The target is the MI domain of the pre-mRNA-splicing factor cwc22 from Aspergillus fumigatus.

Target sequence: NLRRTIYLTIMSSIDFEECCHKLMKISLPPGLEPELPSMIIECCSQERTYSKFYGLIGERFAKINRLWSDLFEAAFAKYYDTIHRYETNRLRNIARFFGHMLSTDAIGWHVMSVIHL

Starting nanobody (VHH), numbered sequentially along the chain: EVQVVESGGGLVQPGGSLRLSCAASGFSSSSRIDFIAWYRQAPGNQHERVAIILYHGTTDYRDSVKGRFTISRDNAKNTGYLQMNSLKSEDTAVYYCATSLTDDDDFSPYRRYWGQGTQVTVSS

All structures and binding outcomes here are predicted by computation, not measured.

The first candidate makes the swap P109H in CDR3, where the proline has no steady contact with the target. Predicted binding is unchanged, so the starting design remains the parent, the design on which new swaps are made. The histidine finds no lasting partner either, which probably explains the indifference.

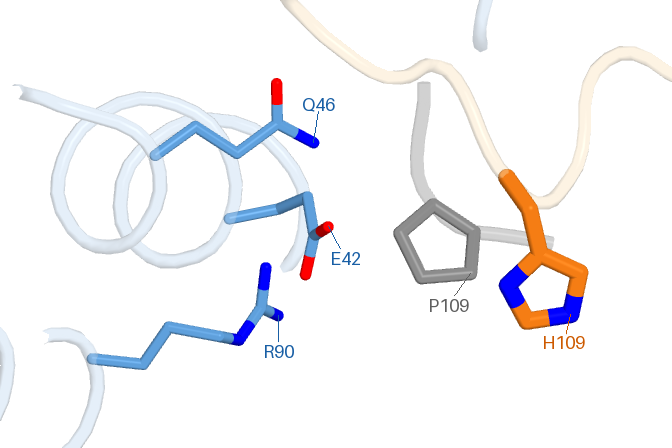
P109H near target E42, Q46 and R90, with the old side chain in gray, the new one in orange and target residues in blue. Throughout, dashed lines are the polar contacts of just the one model drawn; the discussion ignores those that don't recur across predictions.

Next come T102S and Y110L, both in CDR3. T102 only grazes target R4, while Y110 lies against target R4, Y7 and M39 and hydrogen-bonds to the R4 backbone. Predicted affinity holds level, and the parent stays. S102 hydrogen-bonds to R4, and L110 keeps R4 and Y7, loses M39 and bonds through its backbone to target Q46. These gains and losses may cancel.

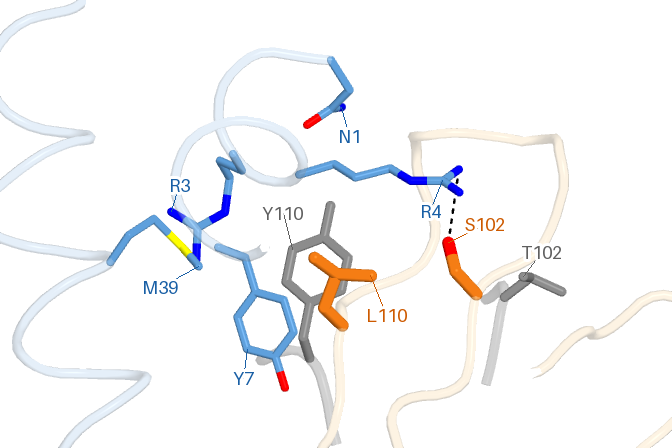
Y110L and T102S with target N1, R3, R4, Y7 and M39.

D34N in CDR1 is paired with Y110R. D34 forms a salt bridge with target R4, and Y110 covers target R4, Y7 and M39. The pair is strongly disfavored by the calculation and is dropped. No reliable bound arrangement emerges. Removing an acid and adding a positive charge near R4 could both hurt, but their effects cannot be separated.

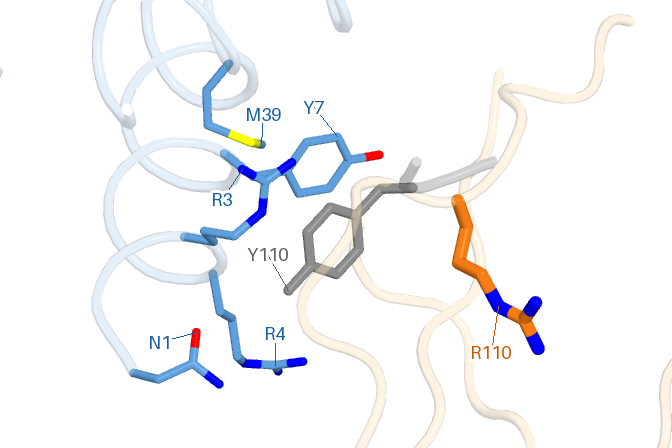
Y110R with target N1, R3, R4, Y7 and M39.

Another candidate combines I52T and D60W in CDR2 with R111L in CDR3. I52 rests on target M11, D60 rests on target I14, and R111 brushes target Q46. Predicted binding is reduced, and the parent is kept. The binder cannot be placed with confidence, so contacts offer no explanation, though lost nonpolar surface at 52 or added bulk at 60 might contribute.

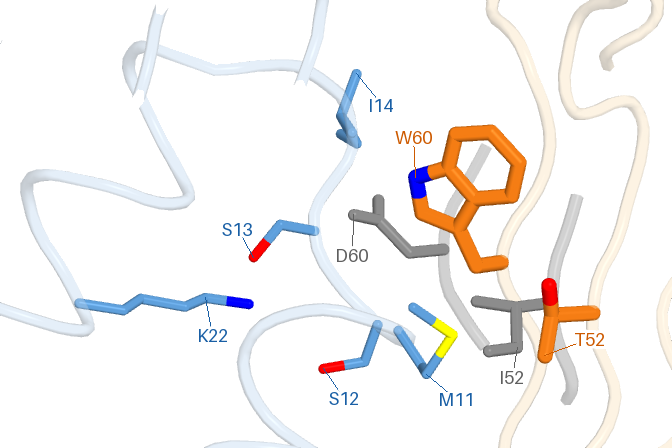
D60W and I52T with target M11, S12, S13, I14 and K22.

D34E and T102D both sit by target R4, which forms a salt bridge with D34 and only just meets T102. This candidate is expected to be a stronger binder and becomes the parent. E34 and D102 each form a salt bridge with R4. A second acid at this arginine is a plausible reason, although neither swap is tested alone.

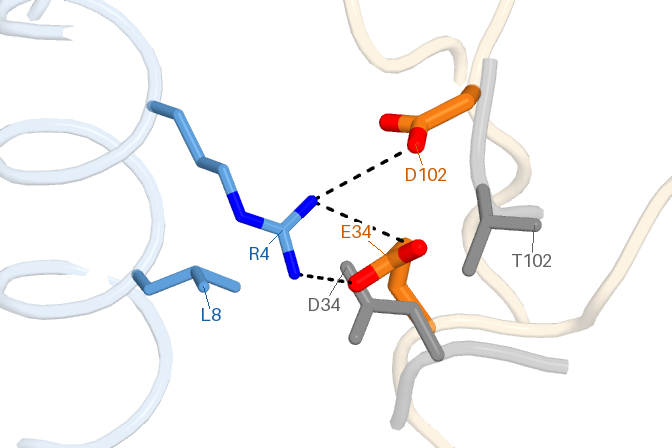
D34E and T102D with target R4 and L8.

In CDR2, I52L replaces a side chain that contacts target M11 and S12, and Y61V replaces one that skims target I14. Predicted affinity falls, and neither swap is kept. L52 retains S12 but loses M11, while V61 stays at the edge of I14. Leucine's different branching may fit less well, or the tyrosine may help support the binder's own structure.

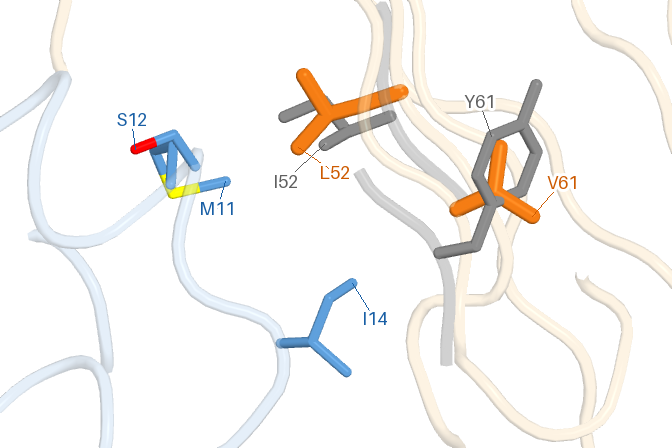
I52L and Y61V with target M11, S12 and I14.

R32Q removes a CDR1 positive charge close to target R4, while S108R adds one at a CDR3 position with no steady contact. The calculation shows no preference, so the parent stands. Neither new residue engages the target. The like-charge pairing is gone, but binder D60 also loses target I14, which may offset any relief.

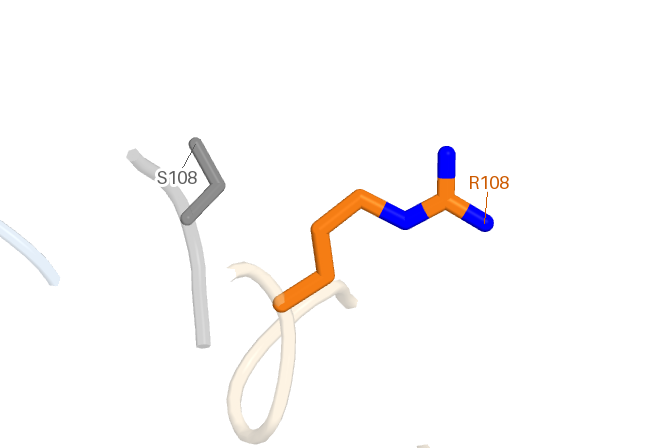
S108R, with the old binder laid onto the new pose and no target residue close enough to draw.

Y110F takes the hydroxyl off a CDR3 ring that, in this parent, lies against target R4 and Y7. The swap is predicted to stabilize the complex and is carried forward. F110 also reaches target R3 and M39 and makes a backbone hydrogen bond to Y7, while binder D104 gains a salt bridge with R3. A fully nonpolar ring probably settles better among Y7, M39 and the arginines' hydrocarbon stems, with a reach that the earlier leucine lacks.

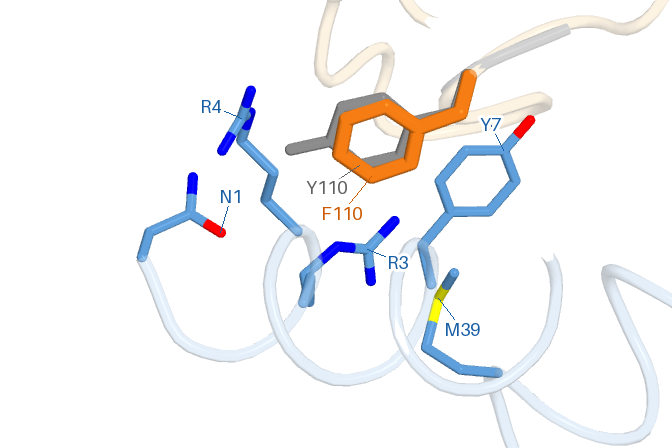
Y110F with target N1, R3, R4, Y7 and M39.

S100R, D106Q and P109H change CDR3 together. S100 touches and hydrogen-bonds to target Y7, and D106 grazes target R3. P109 now contacts target R3 and E42, with a backbone hydrogen bond to target Q46. Predicted affinity falls sharply, and all are discarded. The model gives no dependable complex. Arginine may be too large for the space beside Y7, but the other swaps could share the blame.

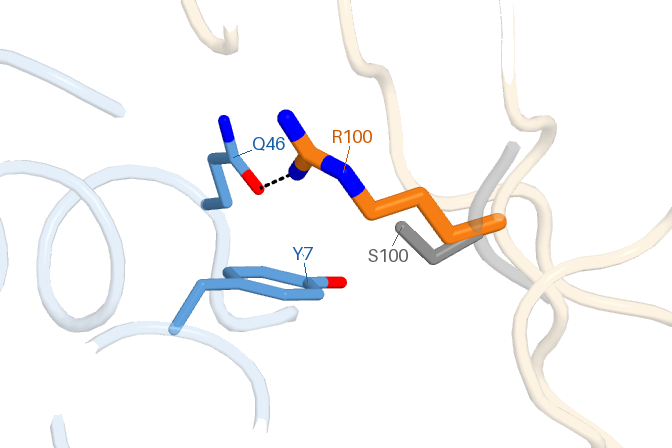
S100R with target Y7 and Q46.

P109D alone replaces the proline that meets target R3, E42 and Q46. Predicted binding is about the same, and the parent is retained. D109 holds no steady contact, but binder F107 picks up target R4 and the F110 backbone bonds to target Q46. The loop seems able to rearrange and compensate.

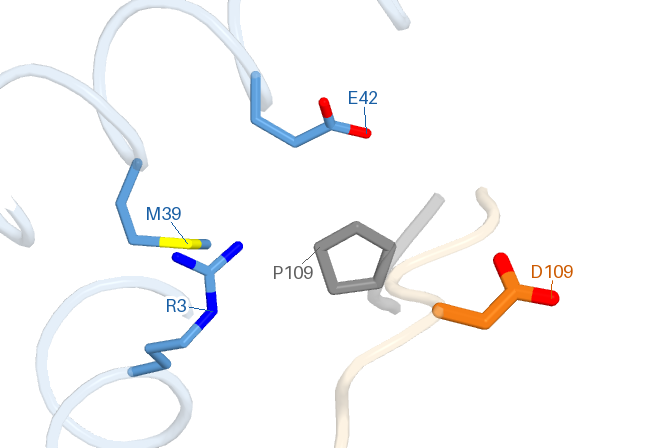
P109D with target R3, M39 and E42.

R112M alters a CDR3 arginine that lies against target M11 and Q46, hydrogen-bonds to the target C43 backbone and forms a salt bridge with target E47. Predicted affinity hardly moves, and the parent stays. M112 preserves the contacts with M11 and Q46, while binder framework R49 takes over the E47 salt bridge and bonds to target Y54. That handover probably covers for the lost charge.

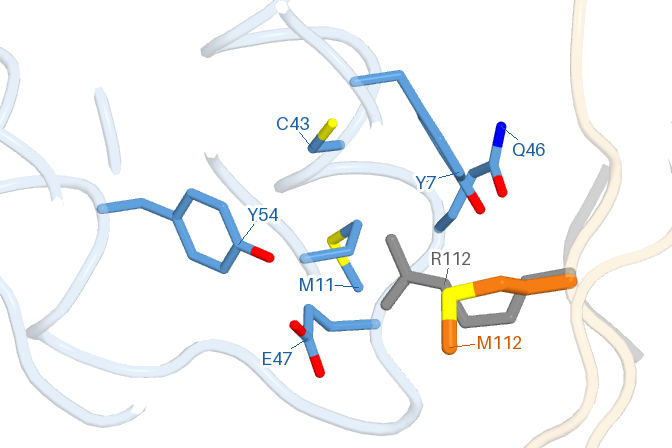
R112M with target Y7, M11, C43, Q46, E47 and Y54.

E34Q and F107Q follow. E34 pairs with target R4 and touches target L8, and F107 in CDR3 rests against target R85 and Y86. The candidate is expected to be a weaker binder, with some doubt, and is set aside. Q34 keeps L8 but offers R4 only a hydrogen bond, and Q107 has no steady partner. Either loss could matter.

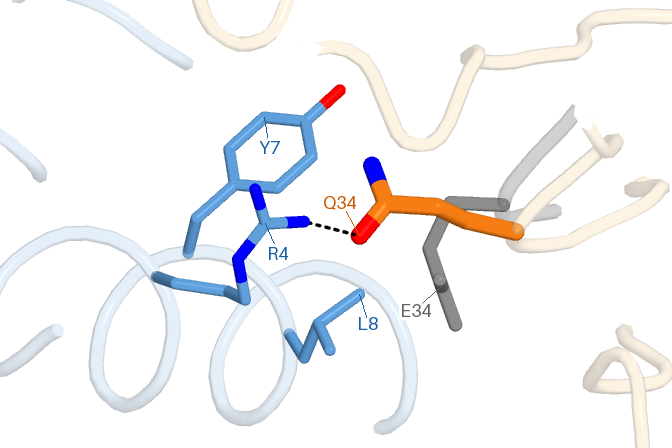
E34Q with target R4, Y7 and L8.

F35G in CDR1 and T58S in CDR2 are combined with R112M. F35 contacts target Y7 and M11, T58 has no steady contact, and R112 engages target M11, C43, Q46 and E47. Predicted binding is improved, making this the new parent. Neither G35 nor S58 holds on to the target. M112 again lies against M11 and Q46, binder R49 again pairs with E47, and binder E34 loses its salt bridge to target R4. The contacts do not explain the gain. Since R112M alone is neutral, removing the F35 ring may help the surfaces settle together, but no candidate isolates that effect.

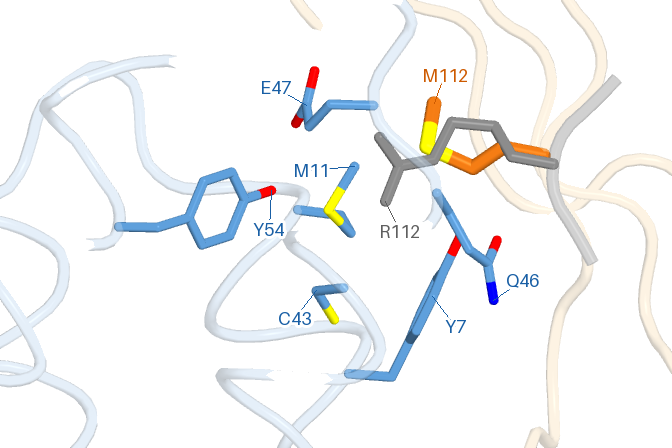
R112M with target Y7, M11, C43, Q46, E47 and Y54.

L54F enlarges a CDR2 residue that only brushes target S12. It is predicted to destabilize the complex and is not kept. F54 reaches target L8, M11 and S12, but binder R49 loses its links to target E47, F53 and the I10 backbone. The ring may gain its local contacts by shifting the binder away from more valuable ones.

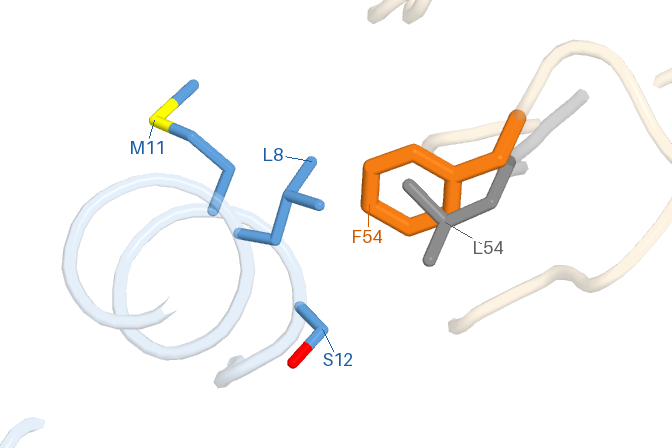
L54F with target L8, M11 and S12.

H56D puts an acid at a CDR2 position that has no lasting contact with the target. Predicted binding is unchanged, as is the parent. D56 also finds no partner, so the position probably lies outside the working interface.

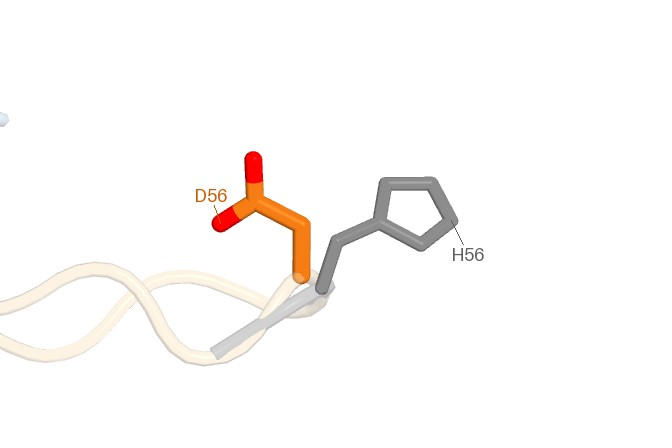
H56D, with no target residue near enough to draw.

E34I, D60E and P109Y span all three CDRs. E34 touches target L8, D60 sits near the like-charged target E18, and P109 lies against target R3, R4 and M39. Predicted affinity falls slightly, and the parent remains. I34 contacts target Y7, E60 is still close to E18, and Y109 makes no steady contact. Lost proline packing might contribute, although an earlier parent tolerates a similar loss with P109D.

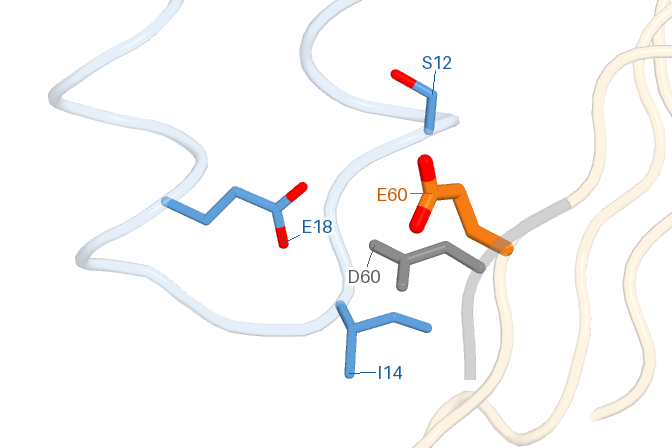
D60E with target S12, I14 and E18.

S100T adds a methyl group to the CDR3 serine that touches and hydrogen-bonds to target Y7. The swap is favored by the calculation and joins the parent. T100 stays against Y7 without the hydrogen bond, and binder P109 now reaches that ring too. A little extra nonpolar surface seems to suit Y7 better than the polar link does.

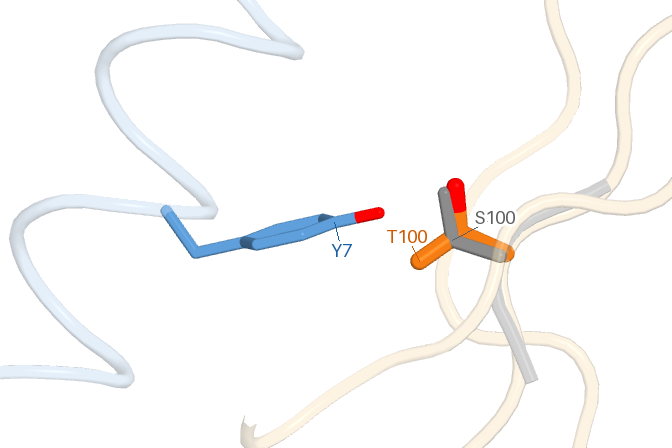
S100T with target Y7.

E34Y and F107R replace residues that now make only glancing contacts, E34 with target L8 and F107 with target R3, M39 and E42. The candidate is expected to be a weaker binder and is dropped. Y34 rests on L8, R107 makes a backbone hydrogen bond to R3, and binder R32 comes close to target R4 again. A more positive binder surface facing these target arginines may be the cause.

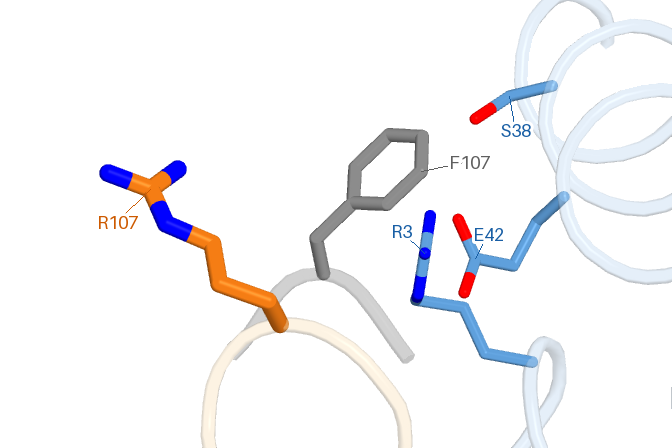
F107R with target R3, S38 and E42.

L54Y is tried with R111Y. L54 rests against target S12, and R111 lies near the like-charged target R90. Predicted binding is greatly reduced, and the parent stays. No trustworthy placement is found, so there are no new contacts to read. A poorly accommodated ring at 54 would agree with L54F, though R111Y may also contribute.

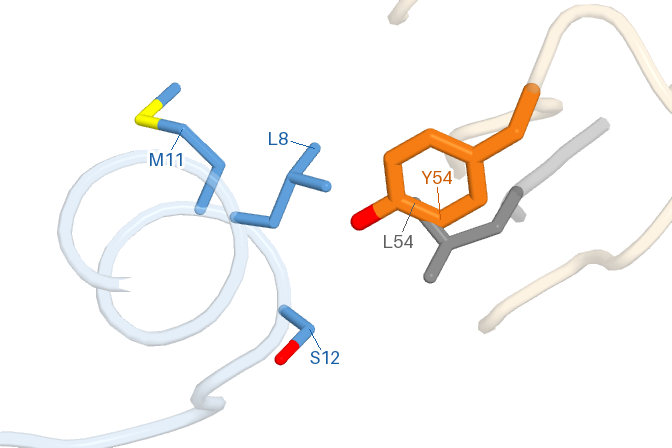
L54Y with target L8, M11 and S12.

The best design overall is the parent reached with S100T. It carries D34E, F35G, T58S, S100T, T102D, Y110F and R112M, and is expected to be a much stronger binder than the starting nanobody.

Final sequence: EVQVVESGGGLVQPGGSLRLSCAASGFSSSSRIEGIAWYRQAPGNQHERVAIILYHGSTDYRDSVKGRFTISRDNAKNTGYLQMNSLKSEDTAVYYCATTLDDDDDFSPFRMYWGQGTQVTVSS

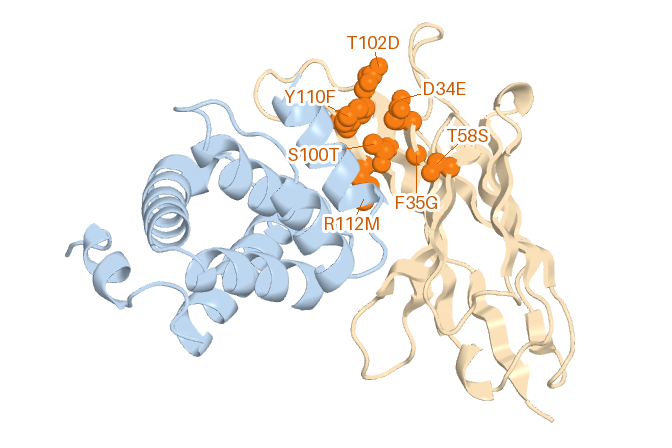
The whole final complex, with the target in pale blue, the binder in pale orange and side chains that differ from the start as orange spheres.

The predictions favor a binder whose CDR3 matches both the charge and the nonpolar surface of the target helix bearing R3, R4, Y7 and L8. In the best design, an acid at binder position 102 pairs with R4, phenylalanine at 110 and proline at 109 lie along the helix, and a small, partly nonpolar threonine at 100 meets Y7. Binder position 112 takes a long side chain against target M11 and Q46, and needs no charge when binder R49 pairs with target E47. Glycine at 35 is favored as part of a combination.

The framework, which no swap tests, carries much of the remaining modelled interface. Binder Y39, Q41, H47, Y96 and W114 surround target E47 and R48 with aromatic surface and hydrogen bonds, and binder R49 bonds to the backbone of target I10 and S13. Along target S12 to I14, the predictions favor keeping the aliphatic binder residues I52 and L54.

The calculation disfavors aromatic rings at binder position 54. It also disfavors candidates that remove the acid at 34 or put arginine at 100, 107 or 110, facing the target's positively charged helix, though those swaps appear only alongside others.